# Substitutions in a nanobody against Phycisphaerae adenylate cyclase

Target, adenylate cyclase from Phycisphaerae: MASPDDSAPRLEIERKYLLRAAPVLPPGAETWRIEQGYLPGQGRLRRITRADGRVVLIHTLKQGVGLVRQEVEREITPEAFERDWPATQGARLRKTRHRVPDAATGLVWEIDVFDQPPGLVLAEVELPEARHPASPPAWLAPFIEREVTDDPRYTNRAIAALTVQPLVKHDLLQPTSGKDQESSRAIDHSDNE

Starting nanobody (both chains are numbered sequentially): DVQLVESGGGLVQPGGSLRLSCAYSGSSLVLLGVDWYRQAPGKERELVAGIKFLPFAPADSTNYADSVKGRFTISRDSAKNTVYLQMNSLKPEDTAVYYCNALFVDGEDPYHYWGQGTQVTVSS

A model of the two together, with the target as the first chain:
């Protein structure tokens, strides 16, 4: 892709593995604490706390239909985050992410150790193309239970939906017959524009 | 075309028991869990119990409203595509229409599907 400014869809290509346990990491991992929640509709909020204590707050909006989805990410203020975070109740995840560069391939492996939901450990890697030949490095391979790249139960949104919900009144919608996507609110205007 | 059918409602005396069933069908979506809600006349719908199917863990995750803990039990039979709500020690305040709500994922998008509801009446 020669000049992919803001006029073309960006594809995320990743491979994902379920791990039986957190691996012993090689030196040089960068560690992030991630708290993430999904808004009604297509929005997502993320708080990233880095090892030095710096905090980044991100709003992500997925747009489009069918096979091609676009992501628009913007850093947001603490005030916007605090305003919108309560609407993510019931659709949250919490994890520690270890980012591990692999000098042999130039790839960065991400090892996610979840404490919400507890007991989940995933490895992910973003790839330059869908059929990239790279295989898991030696420090990771013994911990892989199976590849879950195409398993819809292991998307971040599905994982967030596995959180045991607190029973709070304002998260309930009045029922209608038939299909109801996770409720959308008018507050899902992109505030990073 | 996901379908949810509740059954097992009825009239029961205080202290009695009922078992509600939520039978689900649909071939193209992945089920993450089922919640039971209830709504009494003139009241807001409230969550009663939920079950999440954890694909990475040996056991499902369950949760209950404080008002039903110890009396109600949610469970599933995956071979029958059915989630149950066992309701024991029923009280008049348990009288409501009970709805199951199934959470399916299609790709990255969760969808909530509602049943039509089944009436539970606890009365002398």

All structures and outcomes here are computed rather than measured, so they remain unverified predictions.

## Trial 1

In the binder's CDR2, Leu54 rests against target Leu162, and Phe56 against target Pro117, Gly119, Leu120 and Tyr154. Is a variant with Leu54Val and Phe56Leu likely to gain or lose affinity?

It is predicted to lose a great deal. No reliable bound arrangement emerges. The smaller side chains may underfill this hydrophobic patch, but their effects cannot be separated. The starting design stays.

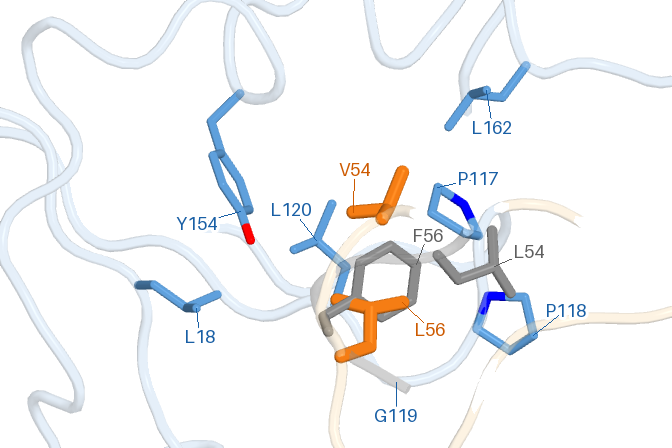
Leu54Val and Phe56Leu, old side chains gray and new ones orange, with target Pro117, Leu120, Tyr154 and Leu162 in blue. Dashes in these pictures mark polar contacts in a single prediction; the text counts only contacts that most of the models share.

## Trial 2

Leu54Phe enlarges the side chain touching target Leu162. Could it weaken the interaction?

Yes, predicted binding falls sharply. Phe54 still meets target Leu162, but the binder shifts, suggesting that the rigid ring fits less well than leucine. Leu54 remains.

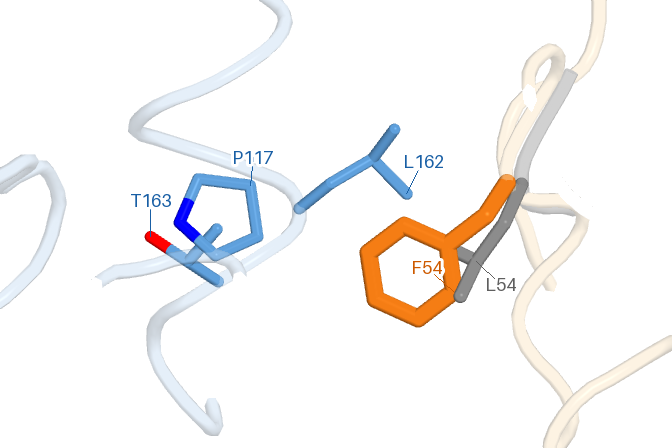
Leu54Phe beside target Pro117, Leu162 and Thr163.

## Trial 3

Phe56Met puts a flexible chain in place of the ring contacting target Pro117, Gly119, Leu120 and Tyr154. In which direction does it push binding?

Steeply downward, the model predicts. Met56 contacts target Leu18 instead, the binder moves, and its Pro55 loses a backbone hydrogen bond to target Tyr154. A broad ring probably helps seat this loop. The substitution is discarded.

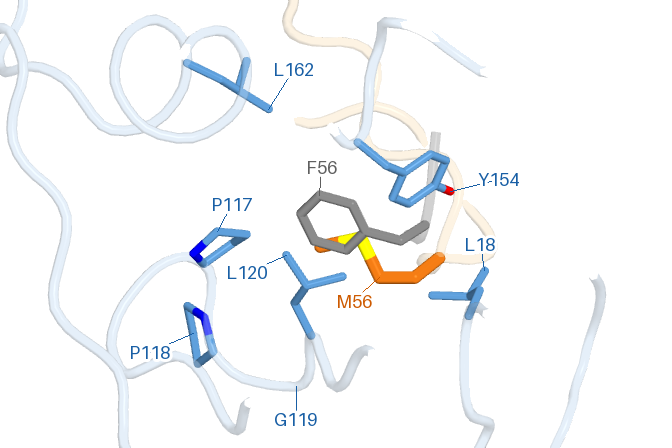
Phe56Met among target Leu18, Pro117, Leu120 and Tyr154.

## Trial 4

Binder Phe56 occupies that same patch, while Gly107 in CDR3 grazes target Pro152. Are Phe56Trp and Gly107Tyr together likely to raise or lower affinity?

They are predicted to raise it. In an adjusted pose, Trp56 retains target Pro117, Leu120 and Tyr154 and adds Leu18 and Leu162, while Tyr107 reaches target Leu67. Either ring could help by burying more nonpolar surface. Both are carried forward in the best design so far.

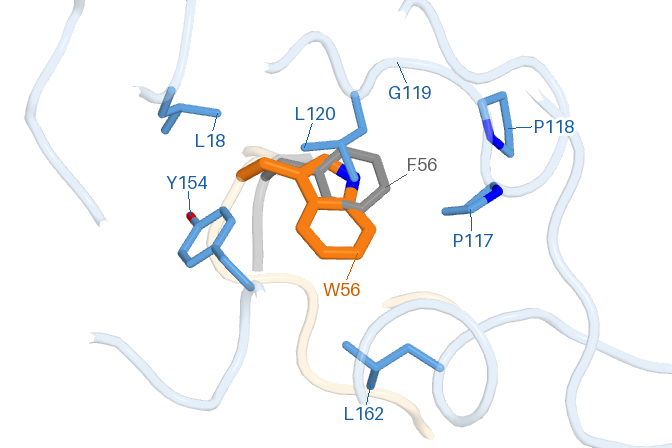
Phe56Trp among target Leu18, Pro117, Leu120, Tyr154 and Leu162.

## Trial 5

Leu54Gly removes the CDR2 side chain lying against target Leu162. Could this weaken the interaction?

Yes, the predicted loss is large, and the binder can no longer be placed with confidence. Glycine presumably sacrifices the hydrophobic contact and loosens the loop. Leucine is retained.

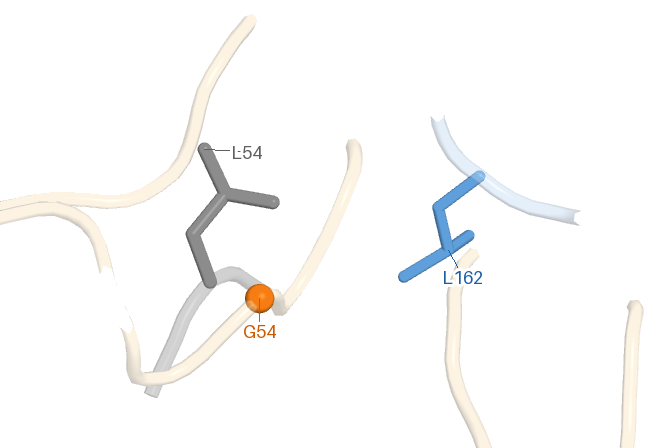
Leu54Gly next to target Leu162.

## Trial 6

In the best design so far, CDR3's His112 has no consistent partner on the target. Which way does His112Asp push binding?

Neither way; predicted binding stays about level. The pose changes, and Asp112 only brushes target Gln181 and Ser183, so this side chain seems to contribute little. His112 stays.

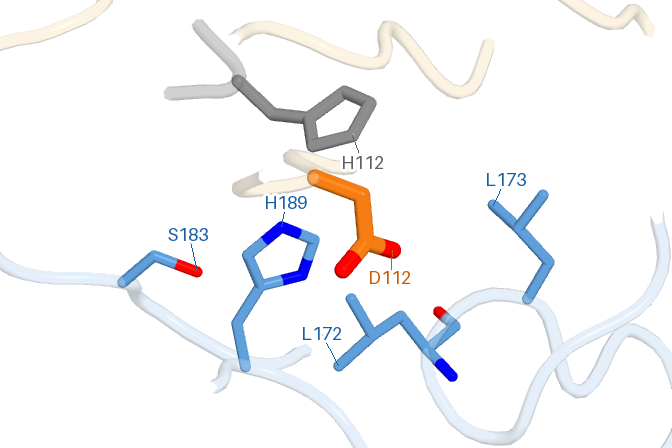
His112Asp near target Leu172, Leu173, Ser183 and His189.

## Trial 7

Pro55 in CDR2 nestles against target Arg153 and Tyr154, with a backbone hydrogen bond to the latter. Is the Pro55Leu variant likely to gain or lose affinity?

It is expected to lose heavily. Leu55 touches the same residues, but the hydrogen bond disappears. The repositioned binder loses contact with target Leu167, although it gains a hydrogen bond to target Pro118 and contacts with target Ala161 and Lys179. Proline's constrained backbone may hold the loop in a shape these additions cannot replace. Pro55 is kept.

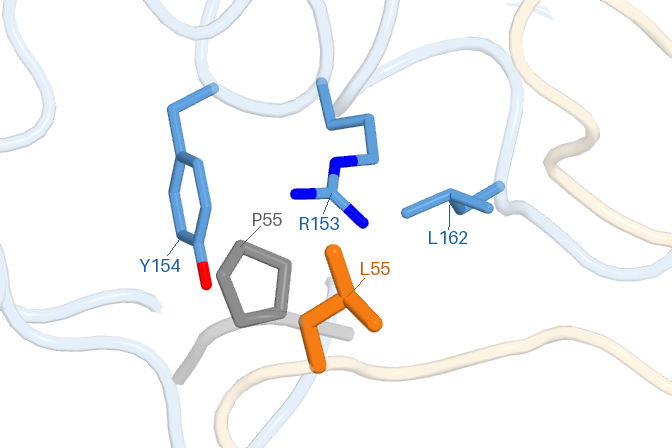
Pro55Leu beside target Arg153, Tyr154 and Leu162.

## Trial 8

Binder Pro55 engages target Arg153 and Tyr154, while Leu103 in CDR3 just reaches target Ala161. Could Pro55Glu with Leu103Arg weaken the interaction?

Yes, modelled binding is far weaker. Glu55 forms a salt bridge with target Arg153 but lacks the hydrogen bond to target Tyr154, and Arg103 skims target Ala161 and Thr163. As the binder shifts, its Val105 meets target Ala158 and its Leu54 leaves target Leu162. Losing proline may again disturb CDR2, though Arg103 could share the blame. Neither substitution is kept.

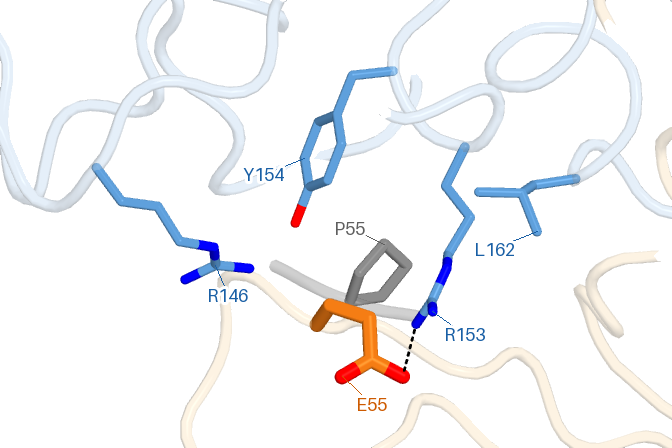
Pro55Glu with target Arg146, Arg153, Tyr154 and Leu162.

## Trial 9

Binder Leu54 leans on target Leu162, and binder Leu103 lightly contacts target Ala161. In which direction do Leu54Phe and Leu103Ile push binding?

Downward, by prediction. Both positions keep their partners, but the binder moves, leaving target Leu167 while gaining contact with target Pro175 and hydrogen bonds to the target backbone at Pro118 and Leu173. These contacts do not readily explain the decline. Phe54 is the likelier cause, given its effect alone in trial 2. Both leucines remain.

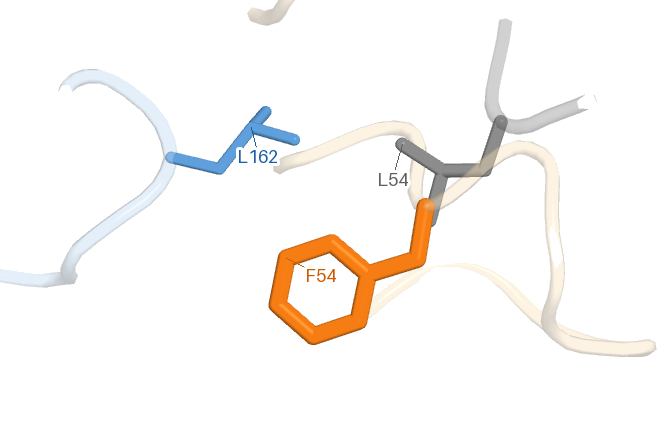
Leu54Phe next to target Leu162.

## Trial 10

Binder Trp56 spans target Leu18, Pro117, Leu120, Tyr154 and Leu162, whereas CDR3's Tyr113 has no lasting target contact. Are Trp56Leu and Tyr113Asn likely to raise or lower affinity?

They are predicted to lower it greatly, and no dependable pose results. Although the pair is tested together, the loss fits the earlier signs that position 56 needs an aromatic ring. The best design so far is unchanged.

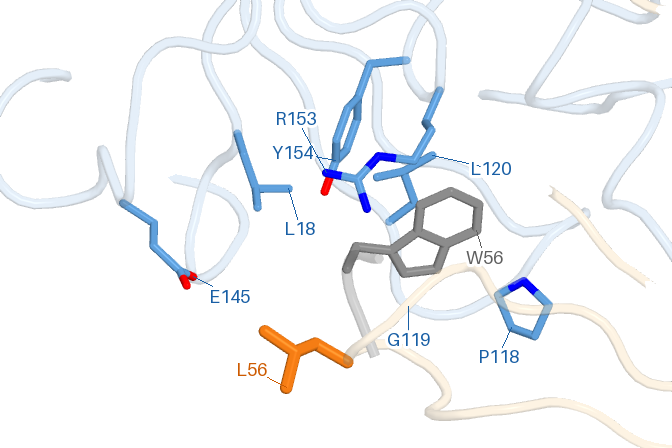
Trp56Leu, with the variant overlaid on the earlier design's pose, near target Leu18, Leu120 and Tyr154.

## Trial 11

Pro110 in CDR3 sits against target Arg157. Could Pro110Leu weaken the interaction?

That is unlikely; it is predicted to strengthen it. Leu110 contacts the same arginine in a shifted pose, so no new partner at this position explains the gain. Leucine may cover the nonpolar stretch of the arginine side chain better, or let the loop settle more comfortably. Leu110 joins Trp56 and Tyr107 in the best design so far.

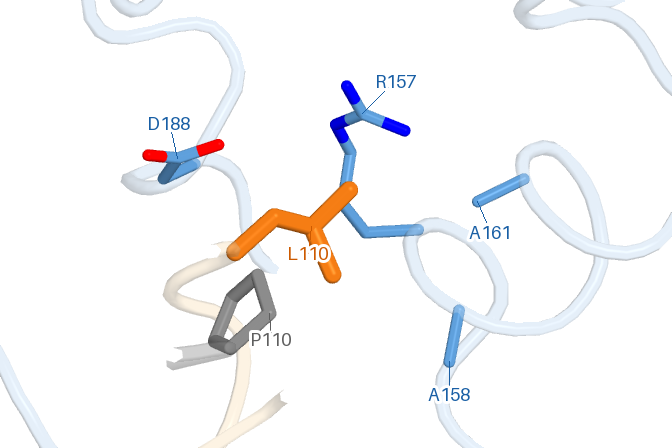
Pro110Leu beside target Arg157, Ala158 and Ala161.

## Trial 12

Binder Leu110 touches target Arg157, and binder Tyr113 now lies against target Gln181. Which way do Leu110Tyr and Tyr113His push binding?

Computed binding goes down. Tyr110 contacts target Arg157 and Ala161 and hydrogen-bonds to their backbones, and binder Glu108 gains a backbone hydrogen bond to that arginine. His113, however, has no stable partner. Losing Tyr113's contact might outweigh the gains, or the bulkier Tyr110 might strain the loop. Neither substitution advances.

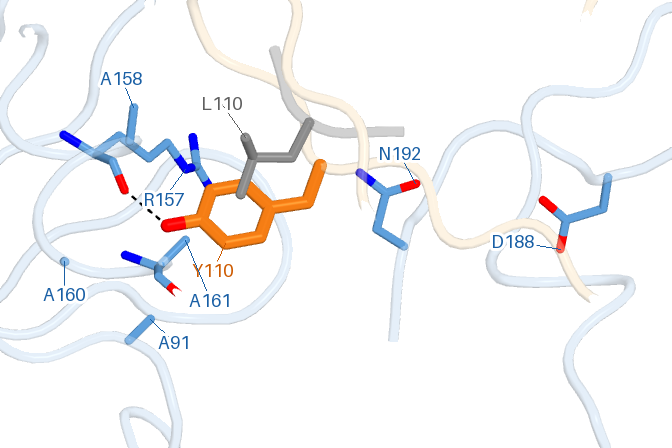
Leu110Tyr near target Arg157, Ala158, Ala160 and Ala161.

## Trial 13

In CDR3, Val105 contacts target Pro152, while Glu108 contacts target Thr155 and Ser190, close to the like charge of target Asp191. Is a variant with Val105Asp and Glu108Pro likely to gain or lose affinity?

It is predicted to lose affinity. Asp105 forms a salt bridge with target Arg157, and Pro108 makes a backbone hydrogen bond to that arginine and touches target Gly41. The binder shifts, gaining framework contacts at target Pro166 and Leu167, but its Leu32, Tyr107 and Leu110 part from target Arg153, Gly66 and Arg157, respectively. The lost packing probably costs more than the new interactions return. The pair is dropped.

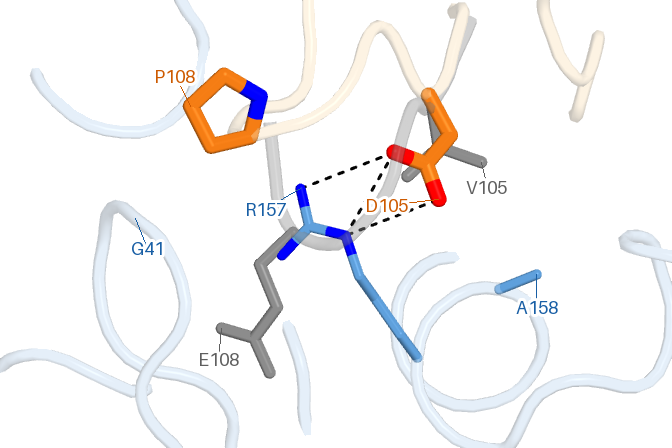
Val105Asp and Glu108Pro, with the old binder overlaid on the new pose, near target Gly41, Arg157 and Ala158.

## Trial 14

In the best design so far, His112 now rests against target Leu173. Could His112Asp weaken the interaction in this setting?

Probably not; predicted affinity stays similar. The pose changes and Asp112 only grazes target Arg185, suggesting that the histidine's contact is dispensable. With no clear gain, His112 stays.

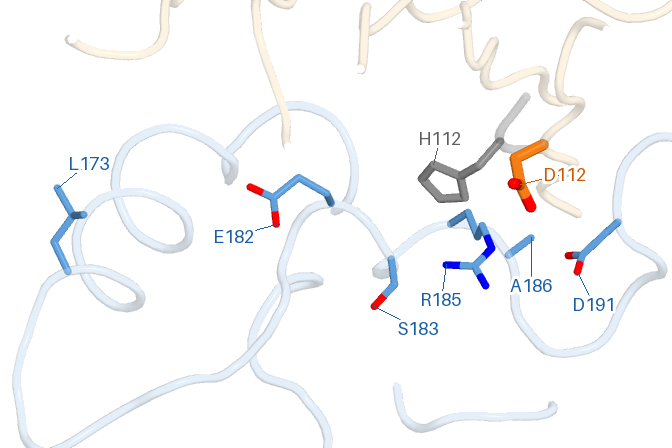
His112Asp near target Leu173, Glu182, Ser183 and Arg185.

## Trial 15

Leu31 in CDR1 makes no persistent contact with the target. In which direction does Leu31Ala push binding?

Essentially nowhere, in the model. The binder shifts, but Ala31 also lacks a steady partner, which probably explains the tolerance. Leu31 is retained.

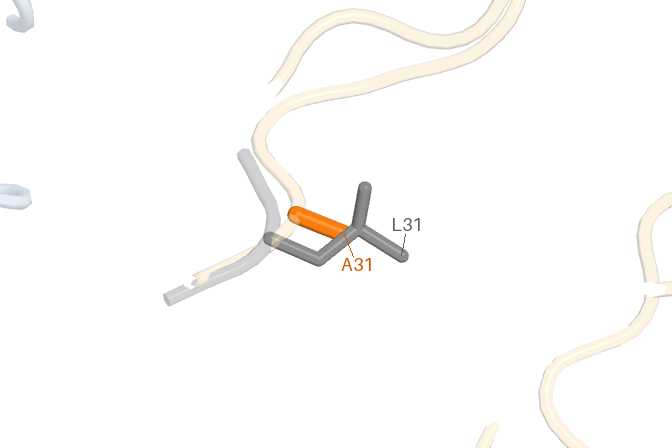
Leu31Ala, with no target residue close enough to draw.

## What this target wants from a binder

The best design overall carries Phe56Trp, Gly107Tyr and Pro110Leu. It is predicted to bind better than the starting nanobody, with a confidently modelled interface.

Final sequence: DVQLVESGGGLVQPGGSLRLSCAYSGSSLVLLGVDWYRQAPGKERELVAGIKFLPWAPADSTNYADSVKGRFTISRDSAKNTVYLQMNSLKPEDTAVYYCNALFVDYEDLYHYWGQGTQVTVSS

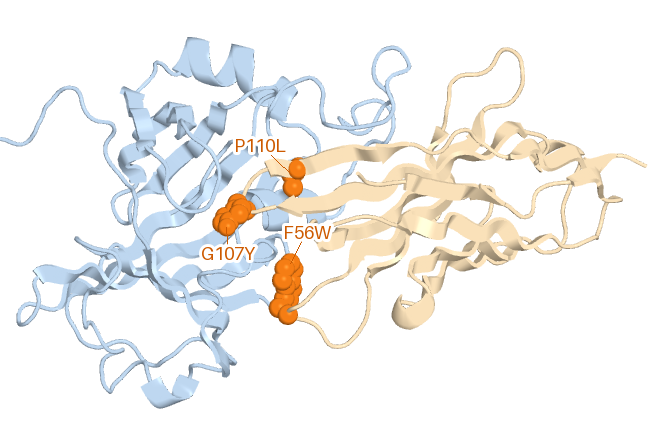
The whole final complex, target pale blue and binder pale orange, with binder Trp56, Tyr107 and Leu110 as orange spheres.

The predictions favor a closely fitted, hydrophobic CDR2. Position 54 prefers leucine against target Leu162, and position 55 prefers proline against target Arg153 and Tyr154, with its backbone hydrogen bond intact. Position 56 calls for a large aromatic side chain: the final Trp56 contacts target Pro117, Leu120, Tyr154, Ile159 and Leu162.

In CDR3, they favor leucine at 110 against target Arg157. Tyr107 lies on target Gly66 and Leu67, although its benefit cannot be separated from Trp56's. Binder positions 31 and 112 tolerate the substitutions tried.

The predictions argue against shrinking or enlarging binder Leu54, replacing Pro55, or removing the ring at 56. They also discourage trading established packing for salt bridges or extra hydrogen bonds, since several variants gain such bonds yet lose predicted affinity.